Designing an antibody Fv against a LysR family regulator

The target is a LysR family transcriptional regulator from Streptococcus parasuis, possibly a single domain of it.

Target sequence: MLQLQQLEQLIAFADQGTLSKAAEVLLISQPSLTRNMQSLEDDLGVQLFQRSKNKLILTETGKYTVQQARNGNLATHSRQSDKDKVHCSKRLGRL

Starting heavy and light variable domains: VH: EVQLVESGGGLVQPGGSLRLSCAASGFTSINALIHWVRQAPGKGLEWVASIELKDLFTYYADSVKGRFTISADTSKNTAYLQMNSLRAEDTAVYYCARLEYDDFTIYGMRYWGQGTLVTVSS VL: DIQMTQSPSSLSASVGDRVTITCRASQSVYNFLAWYQQKPGKAPKLLIYSAYTLQSGVPSRFSGSRSGTDFTLTISSLQPEDFATYYCQQEFSDPYTFGEGTKVEIK

Folding the sequences together gives this model.
Amino acid sequence: MLQLQQLEQLIAFADQGTLSKAAEVLLISQPSLTRNMQSLEDDLGVQLFQRSKNKLILTETGKYTVQQARNGNLATHSRQSDKDKVHCSKRLGRL
Amino acid sequence: EVQLVESGGGLVQPGGSLRLSCAASGFTSINALIHWVRQAPGKGLEWVASIELKDLFTYYADSVKGRFTISADTSKNTAYLQMNSLRAEDTAVYYCARLEYDDFTIYGMRYWGQGTLVTVSS
Amino acid sequence: DIQMTQSPSSLSASVGDRVTITCRASQSVYNFLAWYQQKPGKAPKLLIYSAYTLQSGVPSRFSGSRSGTDFTLTISSLQPEDFATYYCQQEFSDPYTFGEGTKVEIK
Repeated sequence: MLQLQQLEQLIAFADQGTLSKAAEVLLISQPSLTRNMQSLEDDLGVQLFQRSKNKLILTETGKYTVQQARNGNLATHSRQSDKDKVHCSKRLGRL
Repeated sequence: EVQLVESGGGLVQPGGSLRLSCAASGFTSINALIHWVRQAPGKGLEWVASIELKDLFTYYADSVKGRFTISADTSKNTAYLQMNSLRAEDTAVYYCARLEYDDFTIYGMRYWGQGTLVTVSS
Repeated sequence: DIQMTQSPSSLSASVGDRVTITCRASQSVYNFLAWYQQKPGKAPKLLIYSAYTLQSGVPSRFSGSRSGTDFTLTISSLQPEDFATYYCQQEFSDPYTFGEGTKVEIK
């Protein structure tokens, strides 16, 4: 089941550009944020992050997930979690 | 060449105090935690406390909360474990270990010191 | 707190044997599990991090796997230098608990 907190943390990464800056704004440690983002990827079954020239950036799937999280679309489906994860993963994978 | 060296162990009476040091050399990044891990004679490994070098967040095992304080002086590349109200069950070899991470990977405790013995006995 | 139940507590094996050590977490730690080797009188040594990933310089006969909350360290062909005690540790959340250890002895 997706946690609203993890989606808010993903949005903070998108807003701040690095996990270090996002962790600072969120008032949590960077390793804790890293663990939460990897667990989010595992729970969704998709890759949200990639490296480009030693910089961590969102994948196209990650950008789409942020867009849906900002609009509240993923949070409103939490009680259908297994179906929604499979459907969301297929939609995210088409990007 | 990278190295961690513990110091400050010794013999102390119950209720006493000791301060352990973990001196680091050769490391270029602060994206790390220093862990204190102890091992009682003939026993397994027990995590004790950790400090984030970048943000100085601290974490403690329940068995040591309120008695032990972990700190770091990044200008001296040294972490400390202040141990107060020591008990016989605190007798152990104390290791410092460095867990490294980057933006997205947690690499585990890659580097360990050789340990310092703390004996709490009347 | 996340309990790490490690089994067996000890085993005897011959050089060349396949050795399997199991560690079970009391709740999900995702892939945040590491394996350590410790020889008598020495500090522990990191073998595997992130459940699967071999630390640099560790021989390829060591491997890690995960099924849910069950984690396995495998030594595909035991060598004389592998007689040691092995520990798992979860790195997901504090307290960062270790398993009780598995002593691997020569038969």

Numbering is sequential along each chain rather than by an antibody scheme. Binder residues are marked heavy or light, and all others are the target's. Every structure and binding change here is a computed prediction, unconfirmed by experiment.

The starting design sits mainly along the target helix that begins at Q30. CDR-H2 meets the area around S29, CDR-H3 reaches across the helix toward strand residues F49, R51 and L56, and the light chain covers the stretch from R35 to D43. Each round mutates the reference, meaning the best design so far.

1. Problem: Light E91, in CDR-L3, hydrogen-bonds to R35 through its backbone. What does light E91Q do? Solution: Predicted binding is about unchanged, so the starting design remains the reference. The glutamine only grazes R35, but light F92 now rests against that arginine, perhaps compensating.

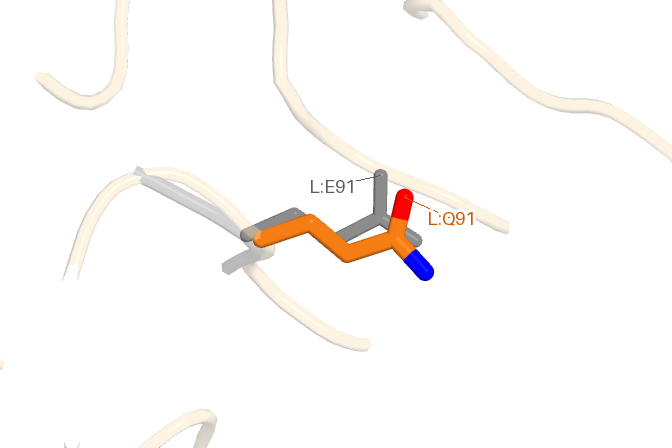
Light E91Q, with the old side chain gray and the new one orange; target residues, blue in these close-ups, are too distant to appear here. Dashes in these pictures mark polar contacts in a single prediction; the text follows the consensus of the predictions, so the two can differ.

2. Problem: Light F32, in CDR-L1, lies against R35 and Q38, and light E91 bonds to R35. How do light F32D and E91D fare together? Solution: The pair is predicted to diminish binding greatly. Light D91 keeps the backbone bond and light D32 still meets R35, but it loses Q38, and heavy D103 loses its hydrogen bond to Q30. A nearby negative charge may be a poor substitute for an aromatic face, though neither mutation is isolated.

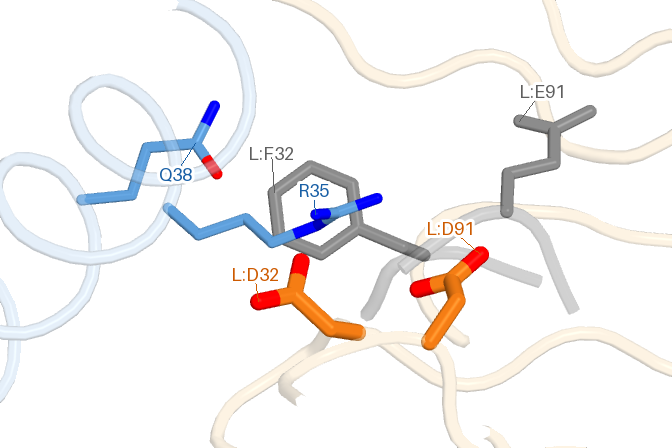
Light F32D and E91D with target R35 and Q38.

3. Problem: Light D94, in CDR-L3, has no steady contact with the target. Does light D94N matter? Solution: The variant is about level by the score and is not kept. The asparagine also finds no partner. Heavy D103 loses its bond to Q30, which suggests that this bond contributes little.

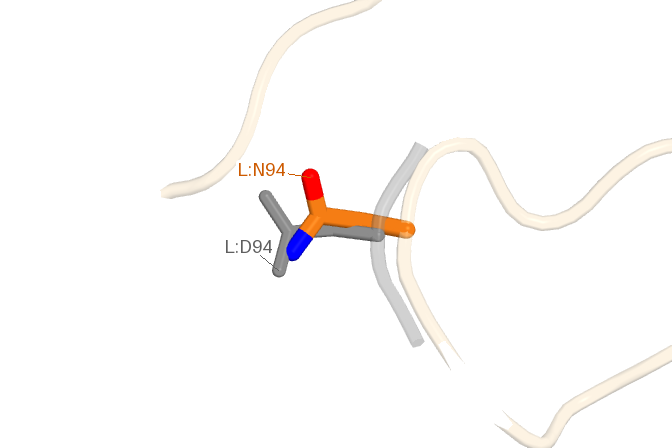
Light D94N, with no target residue near enough to draw.

4. Problem: Heavy Y101, in CDR-H3, rests on Q30 and P31. Light Y30, in CDR-L1, touches S39, D42 and D43 and hydrogen-bonds to D43. What follows from heavy Y101R with light Y30D? Solution: The variant is far inferior by the score. It cannot be placed reliably on the target, so its contacts are unknown. Repulsion between light D30 and the target aspartates is plausible, as is a cost from losing either ring.

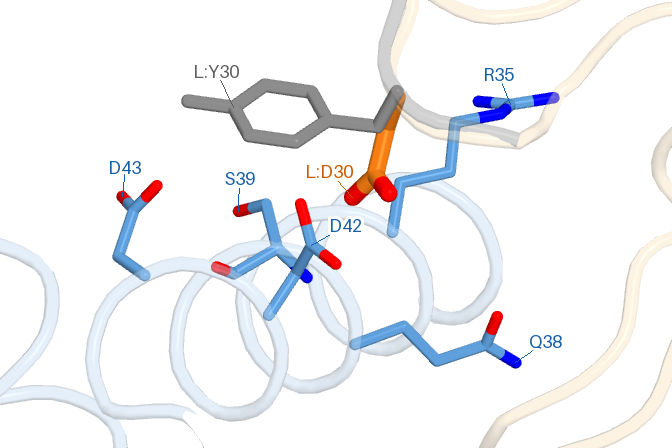
Light Y30D laid onto the earlier design's pose, with target R35, Q38, S39, D42 and D43.

5. Problem: Heavy D55, in CDR-H2, only brushes S29 and Q30. Heavy F104, in CDR-H3, sits among L19, Q38, E41, F49 and L56, with a backbone bond to Q38. What do heavy D55R and F104Y do? Solution: They are predicted to boost binding, and both enter the reference. Heavy R55 reaches E24. Heavy Y104 keeps the old contacts, adds T34 and M37, and hydrogen-bonds to E41. Nearby, heavy D103 trades its bonds to Q30 and T34 for a salt bridge with R51. The hydroxyl seems to suit the pocket's polar edge, and the arginine its acidic neighbour, but the credit cannot be divided.

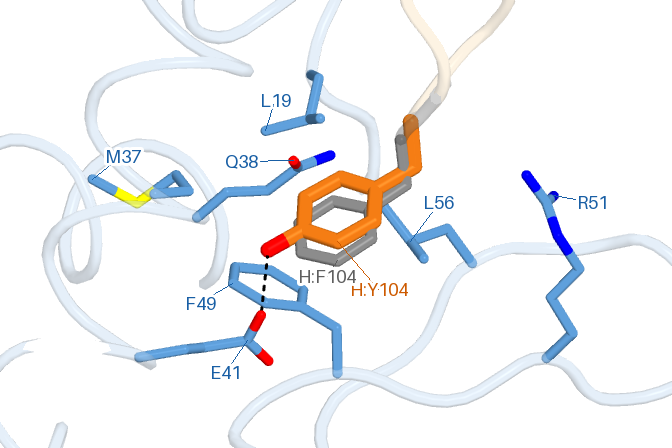
Heavy F104Y among target L19, M37, Q38, E41, F49, R51 and L56.

6. Problem: Heavy I106, in CDR-H3, lies against P31, T34 and R35, while light Y30 still bonds to D43. How does heavy I106Q with light Y30L compare? Solution: It is inferior by the score. Heavy Q106 hydrogen-bonds to R35 but leaves P31 and T34. Light L30 touches Q38, S39 and D42 without a hydrogen bond. Either the lost nonpolar packing or the lost bond could be responsible.

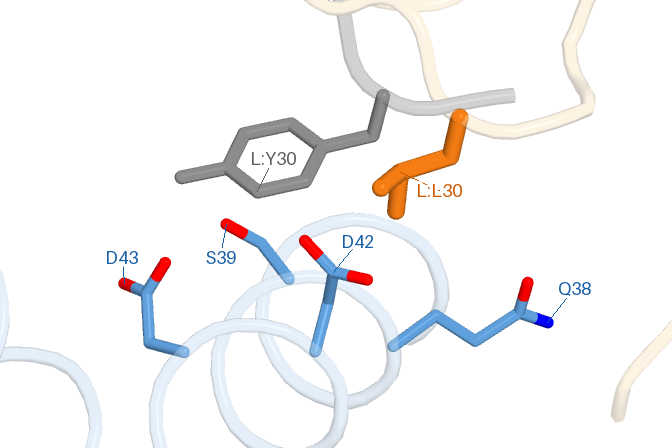
Light Y30L with target Q38, S39, D42 and D43.

7. Problem: Light E91 retains its backbone bond to R35 in the current reference. What does light E91Q do in this setting? Solution: Predicted binding again stays about the same, and the mutation is not kept. Contact with R35 fades, while framework residue light R66 gains a salt bridge with D42. The charge at light position 91 appears dispensable.

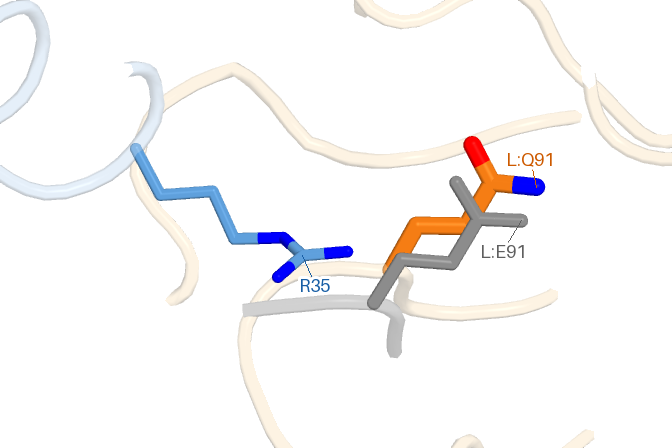
Light E91Q with target R35.

8. Problem: Heavy D103, in CDR-H3, forms a salt bridge with R51. What is the effect of heavy D103Y? Solution: This mutation is predicted to boost binding and joins the reference. The tyrosine spreads over R51, N54, K55 and L56. Heavy D102 also loses its salt bridge with R51, which now hydrogen-bonds to heavy T105 and the backbone of heavy Y104. Broad packing and new hydrogen bonds apparently outweigh the charge pairs.

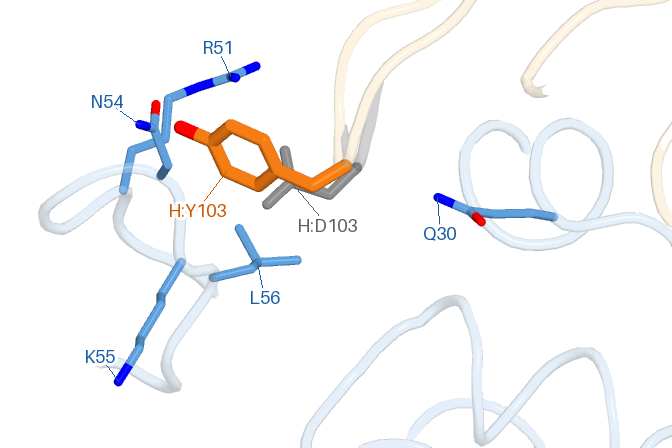
Heavy D103Y with target Q30, R51, N54, K55 and L56.

9. Problem: Heavy D102, in CDR-H3, now bonds to Q30 through its backbone. What happens when heavy D102E lengthens the side chain by one carbon? Solution: The result is inferior by the score. The glutamate holds no steady contact, heavy Y103 leaves L56, and heavy Y104 exchanges its R51 contacts for bonds to the backbone of M37 and Q38. The shorter acid may support a loop shape that serves its neighbours better.

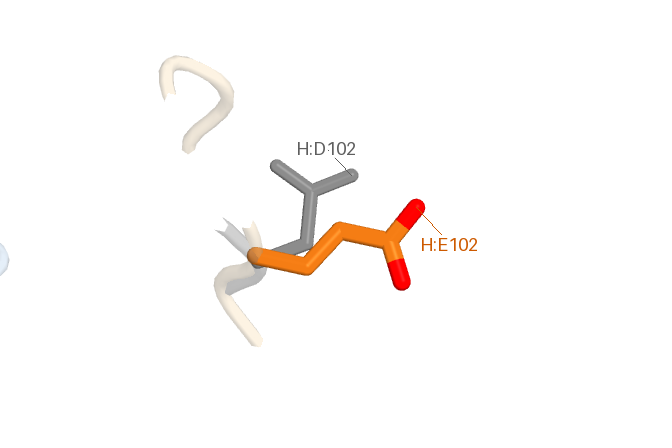
Heavy D102E, with no target residue near enough to draw.

10. Problem: Heavy L33, in CDR-H1, touches P31, and light Y30 meets S39, D42 and D43. How do heavy L33E and light Y30H fare? Solution: The pair is superior by the score and is carried forward. Heavy E33 keeps the P31 contact and adds a salt bridge with R35. Light H30 rests on S39 and D42, hydrogen-bonding to D42 in place of D43. The new charge pair is a plausible cause, but the histidine may contribute too.

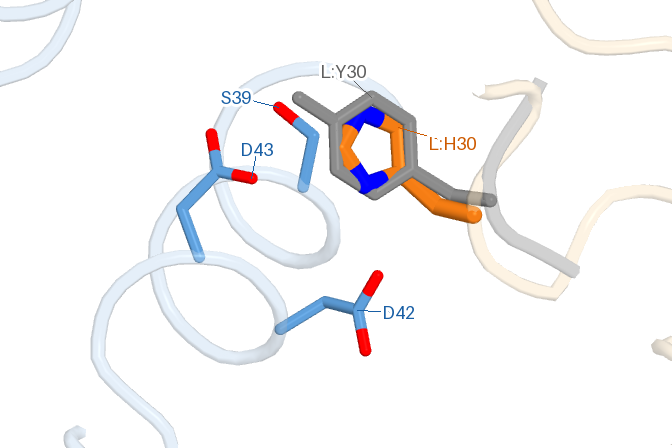
Light Y30H with target S39, D42 and D43.

11. Problem: Heavy D102 bonds to Q30, and light F92, in CDR-L3, lies against R35 and S39. What comes of heavy D102E with light F92M? Solution: Together they are predicted to diminish binding. Heavy E102 again has no steady partner, heavy Y103 loses K55 and L56, and light M92 keeps only R35. Given round 9, the glutamate could account for the decline, leaving the methionine's effect uncertain.

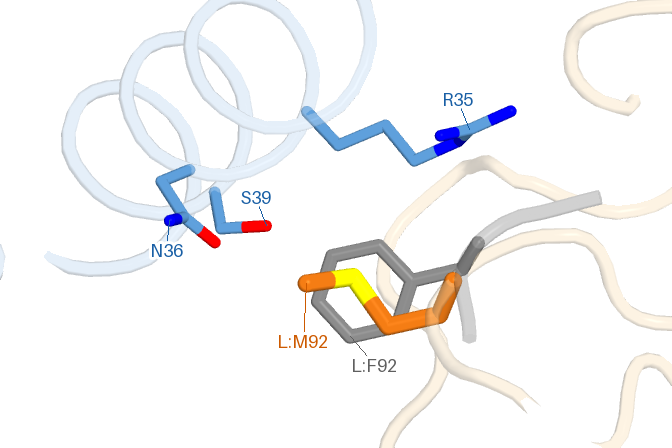
Light F92M with target R35, N36 and S39.

12. Problem: Heavy Y104 touches L19, T34, M37, Q38, F49, R51 and L56. It hydrogen-bonds to E41 and, through its backbone, to Q38 and R51. What does heavy Y104M do? Solution: By the score, the variant is far inferior. Methionine retains only the backbone bond to Q38 and contact with R51 and L56. A slender, flexible chain probably cannot fill this pocket as a ring does, and it has no hydroxyl for E41.

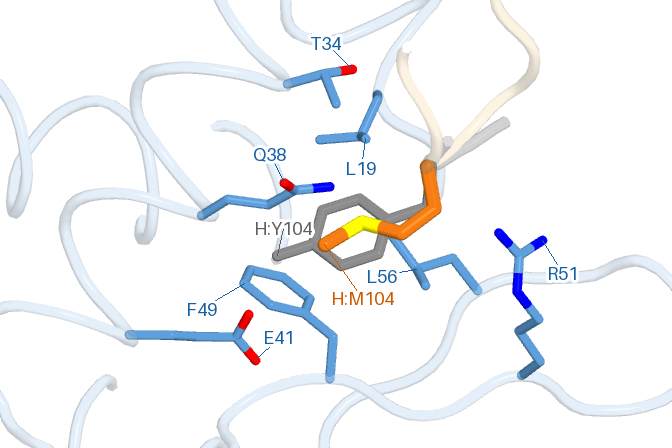
Heavy Y104M among target L19, T34, Q38, E41, F49, R51 and L56.

13. Problem: Heavy R55 touches E24, and heavy Y103 covers R51, N54, K55 and L56. What if heavy R55D and Y103D restore the starting aspartates? Solution: The reversal is predicted to diminish binding. Heavy D55 has no steady contact. Heavy D103 regains its R51 salt bridge and backbone bond to T34 but gives up the ring's packing. This agrees with round 8, though it leaves the separate worth of heavy R55 unsettled.

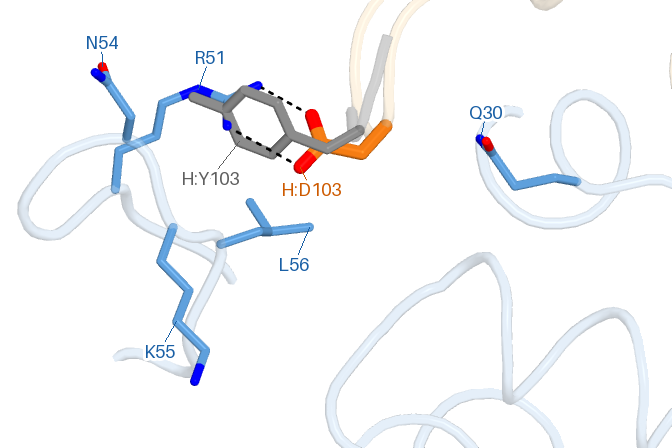
Heavy Y103D with target Q30, R51, N54, K55 and L56.

14. Problem: Light F32 rests against R35 and Q38. How does light F32V, smaller but still nonpolar, compare? Solution: It is predicted to diminish binding sharply. Valine loses R35 and scarcely reaches Q38, while heavy Y104 loses L19, T34 and M37. The ring probably supplies the reach to cover the helix and may also help seat CDR-H3.

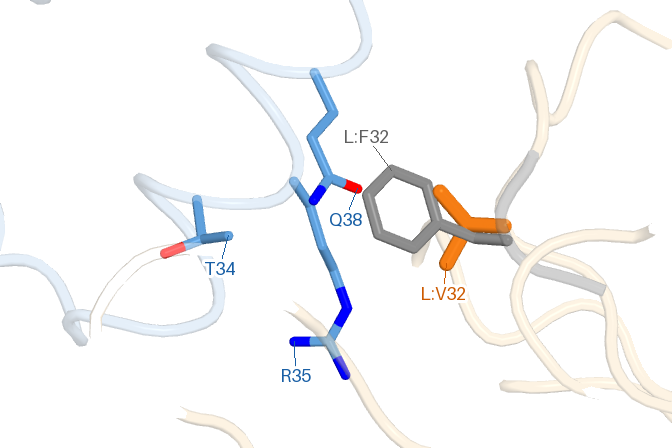
Light F32V with target T34, R35 and Q38.

15. Problem: Heavy I106 now sits against P31 and T34. What follows from heavy I106R? Solution: The mutant is far inferior by the score. The new arginine lies close to R35, and the salt bridge between heavy E33 and R35 disappears. Repulsion between like charges, added to the lost packing, is the likely reason.

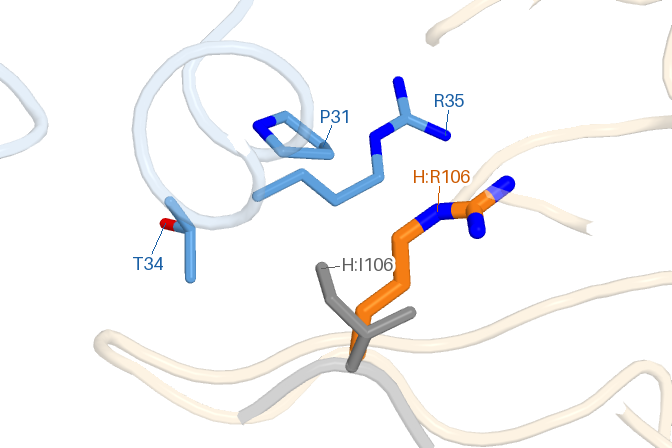
Heavy I106R with target P31, T34 and R35.

16. Problem: Heavy F57, in CDR-H2, lies along loop residues L27, I28 and S29, and light F32 covers R35 and Q38. What do heavy F57S and light F32S do? Solution: They are predicted to diminish binding, so the reference stands. Heavy S57 merely grazes S29, as light S32 does R35, which points to lost aromatic packing at one or both sites. The contacts do not explain why the decline is milder than for light F32V alone.

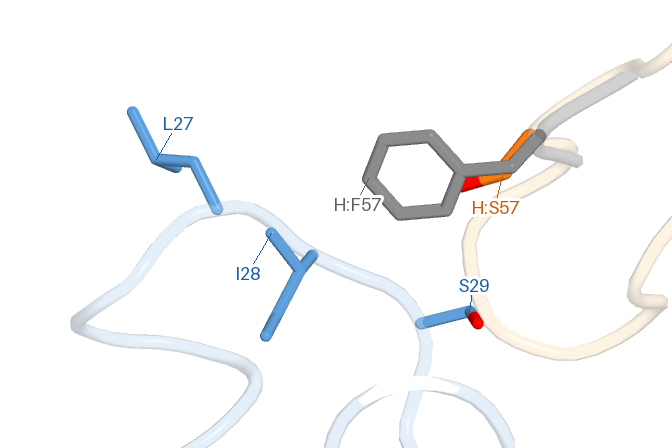
Heavy F57S with target L27, I28 and S29.

The best design overall is the reference set in round 10, carrying heavy L33E, D55R, D103Y and F104Y with light Y30H. It is far superior to the start by the score, and its interface is modelled with confidence.

Final sequences: VH: EVQLVESGGGLVQPGGSLRLSCAASGFTSINAEIHWVRQAPGKGLEWVASIELKRLFTYYADSVKGRFTISADTSKNTAYLQMNSLRAEDTAVYYCARLEYDYYTIYGMRYWGQGTLVTVSS VL: DIQMTQSPSSLSASVGDRVTITCRASQSVHNFLAWYQQKPGKAPKLLIYSAYTLQSGVPSRFSGSRSGTDFTLTISSLQPEDFATYYCQQEFSDPYTFGEGTKVEIK

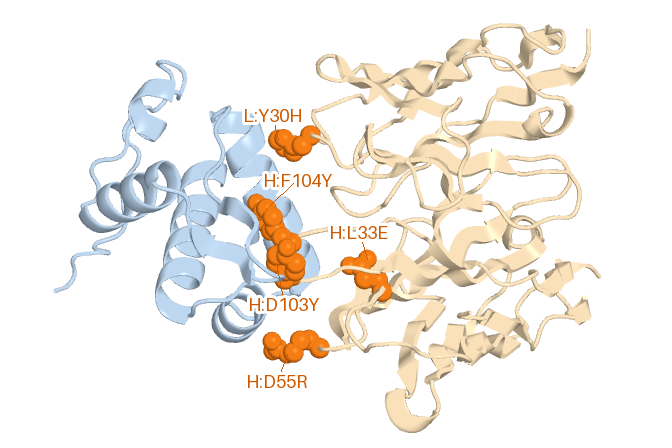
The whole final complex, with the target pale blue, the binder pale orange and the side chains that differ from the start as orange spheres.

For this target, the predictions favor aromatic side chains at the centre of the interface. The clearest evidence, from single mutations, supports tyrosine at heavy 104 to fill the pocket lined by L19, F49 and L56 while bonding to E41, tyrosine at heavy 103 to cover R51 and N54 to L56, and phenylalanine at light 32 over R35 and Q38. It also supports a short aspartate at heavy 102 and a nonpolar isoleucine at heavy 106 against P31 and T34.

Paired mutations give less certain support to an acid at heavy 33 facing R35, arginine at heavy 55 near E24, a ring at heavy 57 along L27 to S29, and a hydrogen-bonding ring at light 30 beside D42. Neutralizing light E91 or D94 makes little predicted difference. The predictions argue against shrinking the central rings, lengthening heavy D102, placing positive charge beside R35 and, more tentatively, placing negative charge beside D42 and D43.